# Substitutions in a minibinder against a Haloferacales winged helix-turn-helix regulator

The target was a winged helix-turn-helix transcriptional regulator from Haloferacales.

Target sequence: MLEPRQLNEADREILDELHEGRASPSYLSEQTGVEQTYINQRLRRLDEHGHVDNLARGLWELVDDPRDADGAGDEDDVEELKRHVRAAGEAIEEQDVDALRRHVRAAYEVISDE

Starting binder sequence: SNLPSSAELKEIIKEELRILWNVIPNMTEGELKQPAMRRRLFSMLRVLMDLIDQRREAIREERRRAAAAANQ

Predicted structure:
């Protein structure tokens, strides 16, 4: 499985397009501006690591975005929690009690809904 | 080993947030202006950030182990 930092710009653009739906290499080339031969190379690497799947000749589907892997919900919660904790800190600096309550409650709801 | 799992860290973070939540509901604007209260709140937030960072690392380690096992 690839780490997010092992993805180059082309990989990220391919994954972003596949979030919108299944796509051919020619469609991906058109949308990203990346040469189709290179698109195919990146798709094969992503496929090799289980991130995309070739459903038929020339049709690719997103399976597992390495930026959003199976633990992505847990890591998304981490970043969402951190956003609310940071906002709580800002509310303390601004002396905004209502914002402080909102962000602490939001953080609790995020961790509790897992 | 003695390091908490991601699931254990989740429960610790929930408890720390519950404690923080019990401090805030009765807090007035005047109390939030007090330096001692702000220091207490920032200290609690620092503990939370450290625990959240620890949980992130635990999740990543558990995911790497699962991925390695699947490739065996």
């Amino acid at each position: 499985m690839l780490e997010p930092r092992q993805l180059n710009e082309a990989d990220r653009e391919i994954l972003d397009e596949l979030h919108e739906g299944r796509a051919s290499p020619s469609y991906l080339s058109e949308q990203t501006g990346v040469e189709q031969t290179y698109i195919n190379q990146r798709l094969r690497r992503l496929d090799e690591h289980g991130h995309v799947d070739n459903l038929a000749r020339g049709l690719w589907e997103l399976v597992d975005d390495p930026r959003d892997a199976d633990g992505a919900g847990d890591e998304d919660d981490v970043e969402e929690l951190k956003r609310h904790v940071r906002a709580a800190g800002e509310a303390i600096e601004e002396q905004d009690v209502d914002a402080l309550r909102r962000h602490v409650r939001a953080a609790y709801e995020v961790i509790s809904d897992e | 080993s003695n390091l908490p799992s991601s699931a254990e860290l989740k429960e610790i973070i929930k408890e720390e947030l519950r404690i923080l939540w019990n401090v805030i509901p009765n807090m007035t604007e005047g109390e939030l202006k007090q330096p001692a209260m702000r220091r207490r709140l920032f200290s609690m937030l620092r503990v939370l950030m450290d625990l959240i960072d620890q949980r992130r690392e635990a999740i990543r380690e558990e995911r790497r182990r699962a991925a390695a096992a699947a490739n065996q």

No experiment stands behind these structures or binding outcomes; all are computed predictions.

## The first loop and the middle of helix 3

Round 1. Predicted binding improved with the binder substitutions R18->M and M27->I, and this variant became the reference, the design on which further rounds built. In helix 1, R18 had only grazed target Y108, whereas M18 packed against it, plausibly because methionine suits an aromatic face. Loop position 27 kept its backbone hydrogen bond to target R101. Neither substitution could be credited alone.

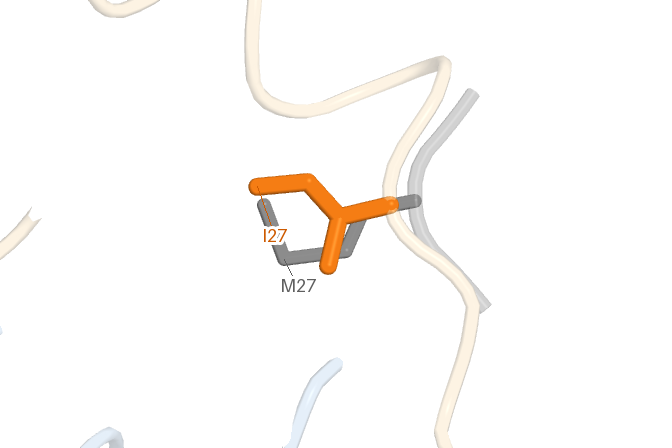
M27->I, with the old binder laid onto the new pose, the old side chain gray and the new orange; target residues, blue in close-ups, are too distant to appear. Each close-up shows one of several predicted models, with close polar atoms joined by dashes; some don't hold up in repeat predictions, and the text doesn't count them.

Round 2. F42->M was flagged as probably far tighter than the reference, and was carried forward. In helix 3, F42 had rested on target G89, I92 and E93; M42 kept G89 and I92, while binder R38 gained target Q95. A flexible side chain may have fitted the shallow surface over the glycine better than a rigid ring.

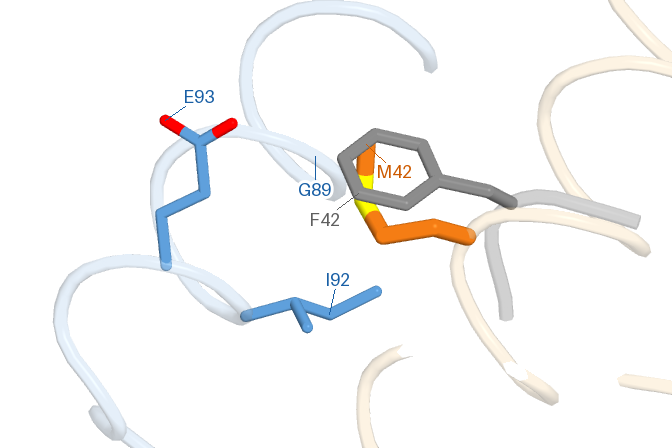
F42->M beside target G89, I92 and E93.

## The charged end of helix 3

Round 3. In the I27->M, R56->E and R63->A variant, the binder's modelled hold on the target was far weaker, so the reference stood. Position 27 kept its backbone bond. E56 traded a salt bridge to target E79 for one to K82, but now faced like charge at E79. A63 lost the arginine's bridges to target D64 and E75 and its hydrogen bond to G71. The cost could not be divided among the substitutions.

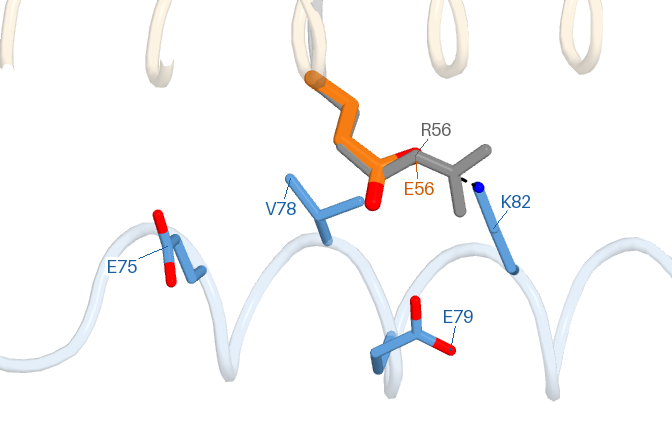
R56->E among target E75, V78, E79 and K82.

Round 4. Computed binding worsened with K33->R, R56->E and R63->A, and the set was dropped. In helix 2, position 33 hardly reached target Q95 with either side chain. Positions 56 and 63 changed contacts as in round 3, suggesting that this shared pair, by removing positive charge beside an acidic stretch of the target, contributed to both setbacks.

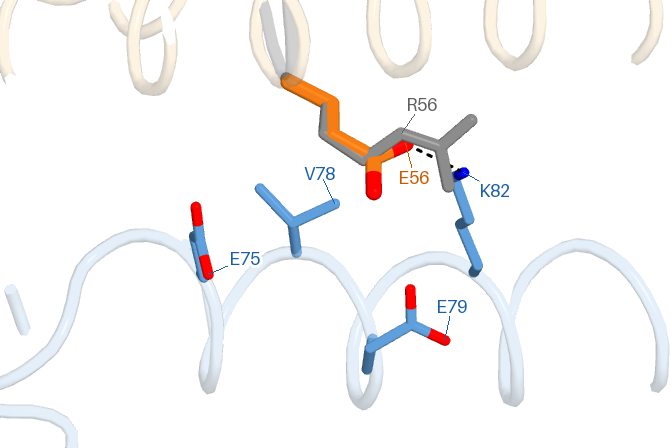
R56->E with target E75, V78, E79 and K82.

## The hydrophobic face and its rim

Round 5. I13->F, L17->D, L32->R and L45->R were flagged as probably far looser than the reference, and were discarded. Binder I13 and L17 had covered the target around I111, L32 had met target Q95 and V97, and L45 had lain on target V85, A88 and I92. The variant could not be placed reliably. Putting charges into this largely nonpolar face was a likely cause.

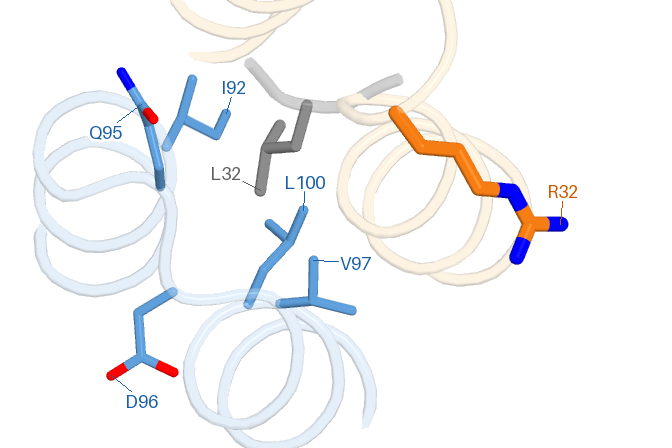
L32->R, with the variant laid onto the earlier pose, near target I92, Q95, V97 and L100.

Round 6. In the K14->E, R38->N, R55->E and R60->Q variant, the predicted hold was far weaker, and nothing was kept. K14 had packed against target I111 and S112, and R38 against target I92 and Q95. R55 had formed a salt bridge to target E114, and R60 to target D53 and E75. No trustworthy complex emerged, perhaps because so large a shift toward negative charge repelled the acidic target.

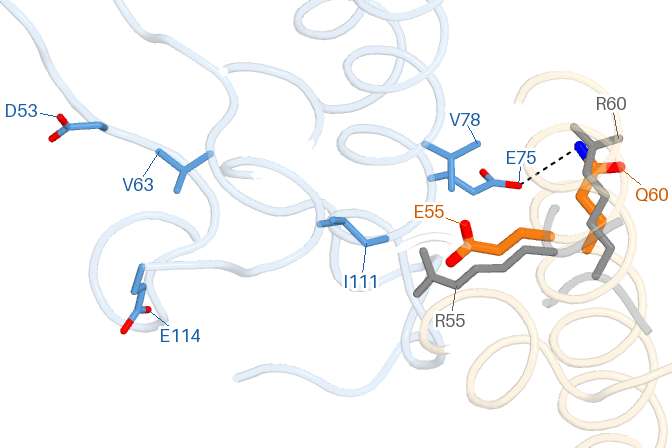
R60->Q and R55->E with target D53, V63, E75, V78, I111 and E114.

Round 7. Expected binding held with L20->S, L32->N and R38->K, leaving the reference in place. S20 let go of target V104, N32 left target Q95 and V97, and K38 retained only target I92. New packing elsewhere, including binder T28 on target V97 and binder L41 on target L100, may have compensated for the missing leucines.

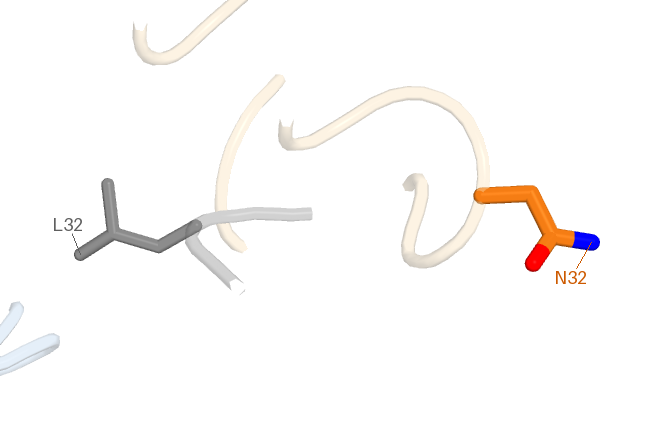
L32->N, with the old binder laid onto the new pose and no target residue near enough to draw.

## Helices 1 and 3 at the ends of the target helices

Round 8. I52->L, R56->I and E61->R were flagged as probably tighter, and the variant became the reference. L52 added target V78 to the existing packing on L81 and K82. I56 stayed on target V78, shedding both the bridge to E79 and the like-charge encounter with K82. Position 61 made no lasting contact either way. Better nonpolar coverage of target V78 was a plausible explanation, though no substitution was isolated.

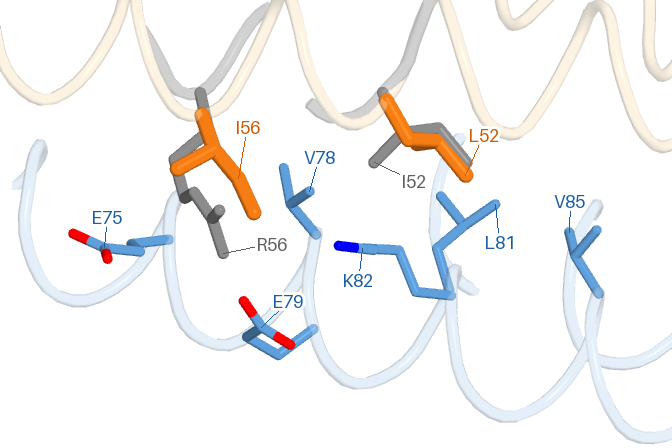
I52->L and R56->I around target V78, E79, L81 and K82.

Round 9. In the K10->R variant, the computed hold was essentially unchanged, and lysine stayed. In helix 1, K10 had hydrogen-bonded to the backbone of target E114. R10 kept that bond, added a salt bridge there and reached target I111. The extra contacts brought no evident benefit, possibly because they lay at the target's exposed chain end.

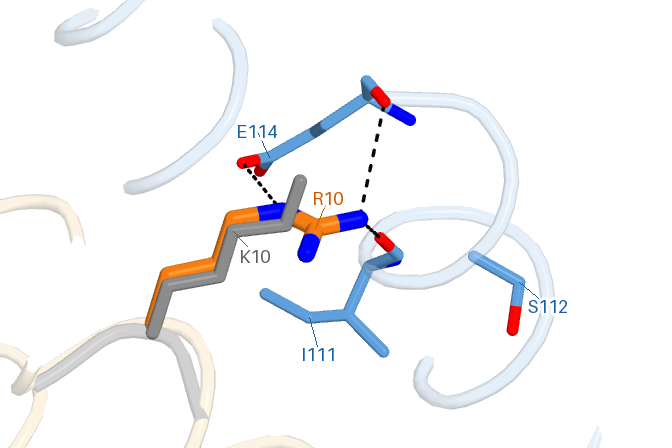
K10->R, with the old binder laid onto the new pose, beside target I111, S112 and E114.

Round 10. Predicted binding held with R63->A alone, which was not adopted. The salt bridge to target E75 disappeared, and alanine made no stable contact in its place. Binder R60 also paired with target E75, which may have made R63 dispensable in this reference.

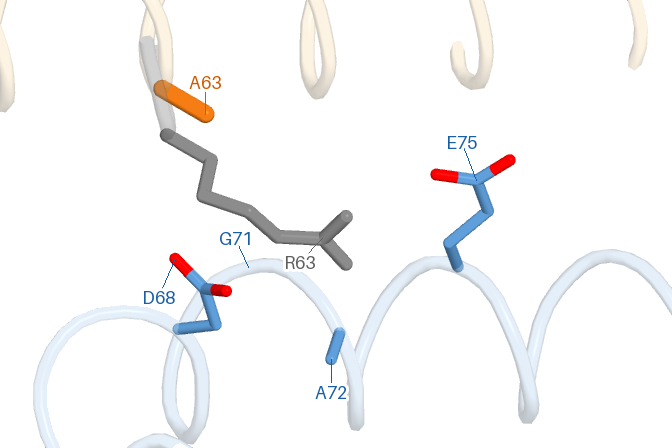
R63->A near target D68, G71, A72 and E75.

## Around the target's turn

Round 11. L41->I, M42->V and A70->F were flagged as probably looser than the reference, and were set aside. I41 kept target I92 and added L100, but V42 lost target G89, and binder L45 slipped off target I92. Position 70 remained outside the interface. Shorter reach at 42 could have been responsible, as could placing adjacent beta-branched residues in a helix.

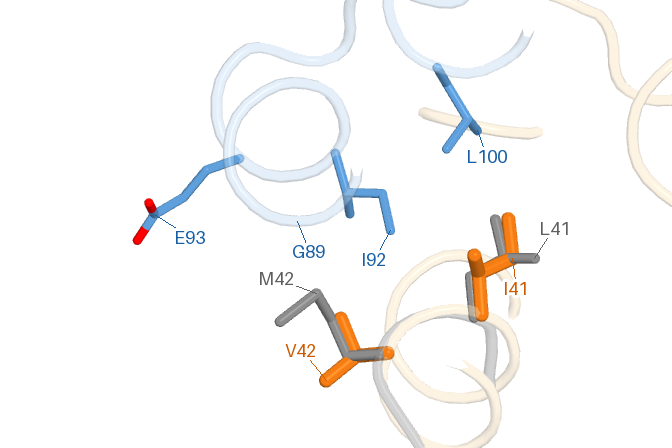
L41->I and M42->V against target G89, I92, E93 and L100.

Round 12. In the K33->T variant, the modelled hold was about the same, so K33 remained. Threonine packed against target Q95, which lysine had only brushed. A small contact with this polar loop residue apparently counted for little.

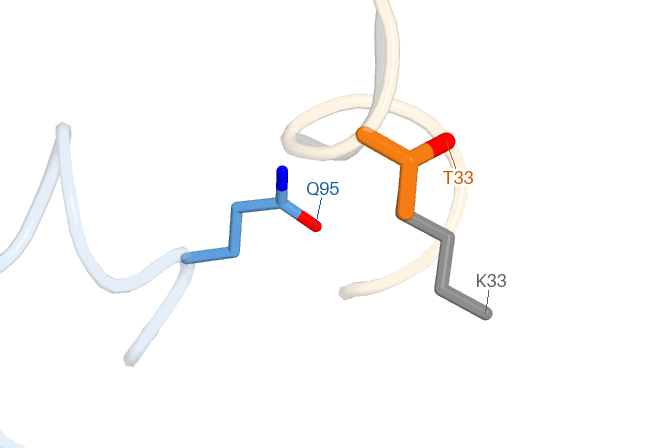
K33->T next to target Q95.

## Along the binder's helices

Round 13. Computed binding held with K10->R and D53->E, and neither was retained. R10 again reached target I111 and formed a salt bridge with E114. In helix 3, E53 preserved the aspartate's bridge to target K82, suggesting that either acid could serve.

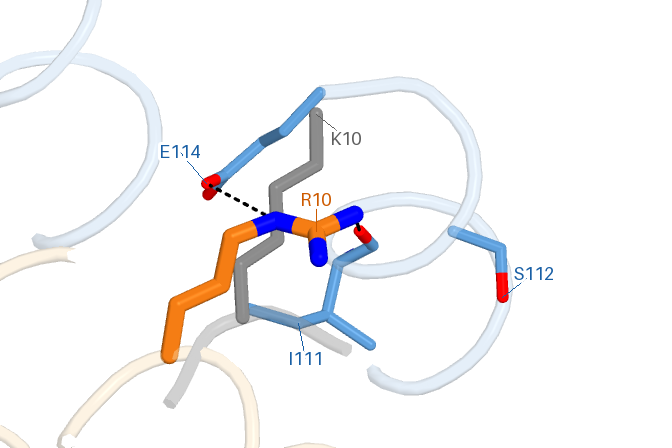
K10->R with target I111, S112 and E114.

Round 14. E29->G, M42->A, L52->D and R60->V were flagged as probably far looser, and the reference stood. E29 had touched target V97, M42 had covered target G89 and I92, and R60 had paired with target E75. L52 had sat against target V78, L81 and K82, a largely nonpolar site where burying aspartate would likely be costly. With no dependable model of the complex, the cause remained uncertain.

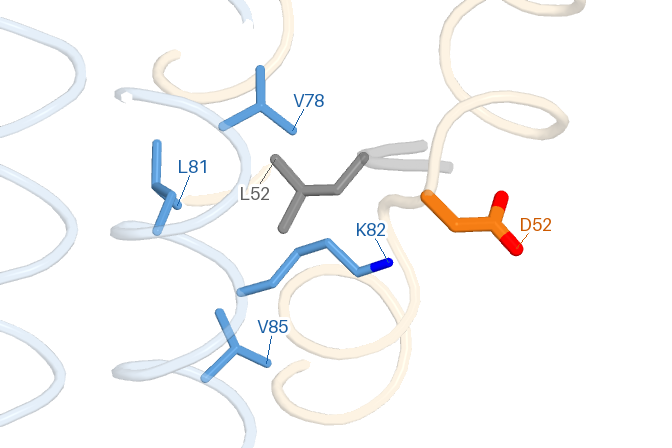
L52->D, with the variant laid onto the earlier pose, among target V78, L81, K82 and V85.

Round 15. In the E11->Q and I12->V variant, the expected hold was effectively unchanged, and the pair was not kept. Neither helix 1 position engaged the target steadily before or after, consistent with mild changes away from the binding face.

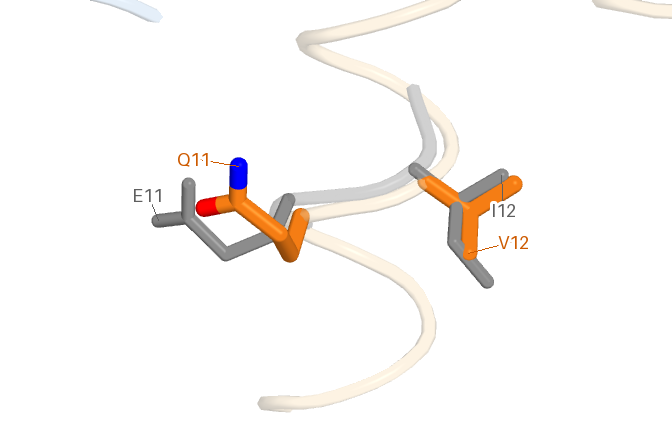
E11->Q and I12->V, with no target residue close enough to show.

Round 16. Predicted binding worsened with L32->A, R60->F and R63->K, so the set was dropped. L32 had packed against target Q95, V97 and L100, whereas A32 only skimmed V97. F60 lost the bridge to target E75, while K63 kept its own. Since losing the L32 contacts had been tolerated in round 7, position 60 was the likelier cause.

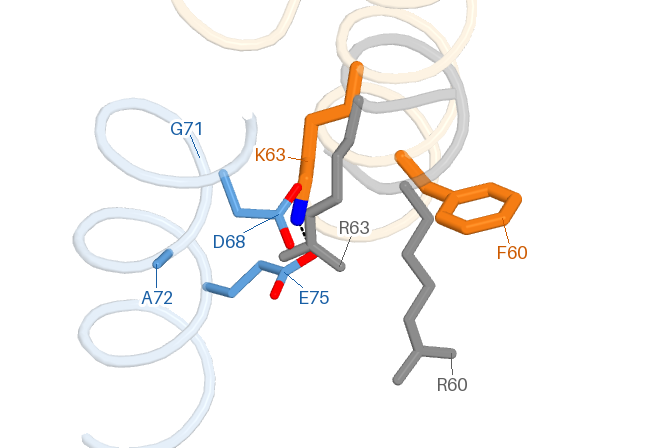
R63->K and R60->F near target D68, G71, A72 and E75.

Round 17. L17->W and R60->L were flagged as probably looser than the reference, and were discarded. W17 kept target A107 and I111 and spread onto V85, V104 and Y108, also hydrogen-bonding to the V104 backbone. L60 gave up the bridge to target E75. Either that loss outweighed the wider packing, or the bulky tryptophan fitted less well than its contacts implied.

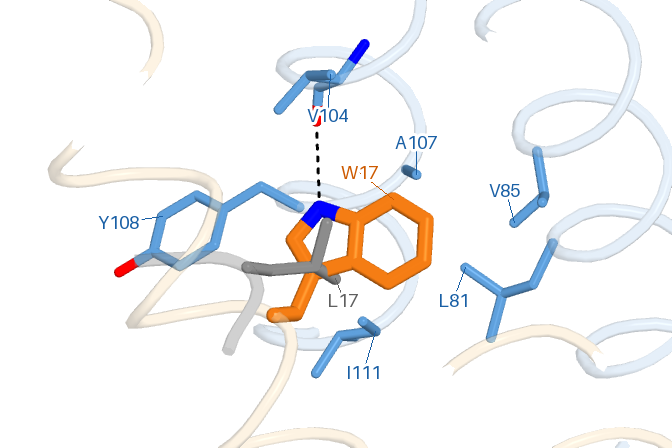
L17->W among target L81, V85, V104, A107, Y108 and I111.

Round 18. In the P25->K, I27->L, K33->R and R63->A variant, the modelled hold was stronger, and all were carried forward. K25 and R33 remained marginal at target R101 and Q95, respectively, L27 kept the backbone bond to target R101, and A63 lost target E75. Nearby, binder W21 gained packing and I24 a backbone hydrogen bond, both with target R101. Replacing proline may have let the end of helix 1 settle, but the substituted residues' own contacts did not explain the gain.

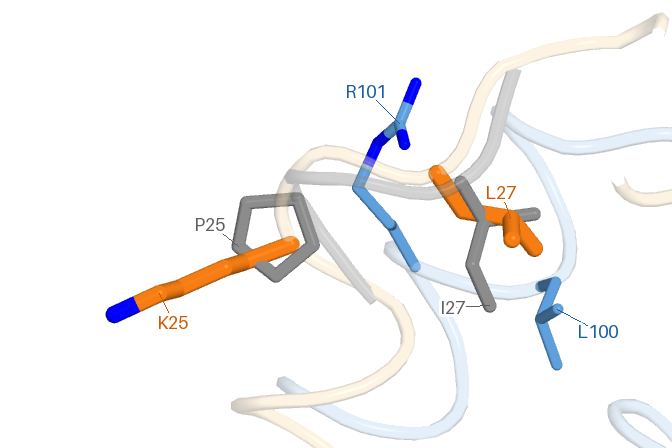
I27->L and P25->K, with the old binder laid onto the new pose, beside target L100 and R101.

## The whole interface

The round 18 design was the best overall, with a confidently modelled interface and far better predicted binding than the start. It carried R18->M, P25->K, M27->L, K33->R, F42->M, I52->L, R56->I, E61->R and R63->A.

Final binder sequence: SNLPSSAELKEIIKEELMILWNVIKNLTEGELRQPAMRRRLMSMLRVLMDLLDQRIEAIRREARRAAAAANQ

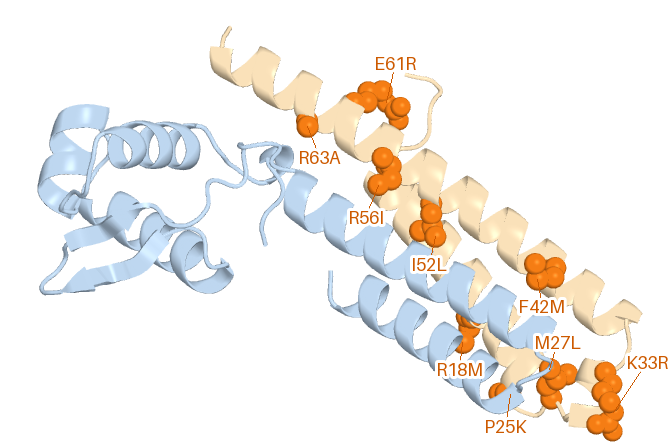
The final complex, with the target pale blue, the binder pale orange and side chains that differ from the start as orange spheres.

The predictions favored a nonpolar face across both target helices. Binder L17, M18, W21 and I24 covered the target from L100 to Y108, while binder L41, M42, L45, M49, L52 and I56 covered it from V78 to I92. Methionine over phenylalanine at 42 was the only gain traced to a single substitution. Methionine at 18, leucine at 52, isoleucine at 56 and a branched aliphatic residue at 27 were favored only within groups.

At the rim, the predictions favored backbone bonds from binder 24 and 27 to target R101, an acid at binder 53 facing target K82, and arginines at binder 55 and 60 facing target E114 and E75. Every variant lacking R60 fared worse, although each carried other substitutions. Binder positions 10, 11, 12, 33 and 63 tolerated change. The combinations to avoid were those that put charges into the nonpolar face, shortened the side chain at 42, or turned the binder's basic residues acidic beside this already acidic target.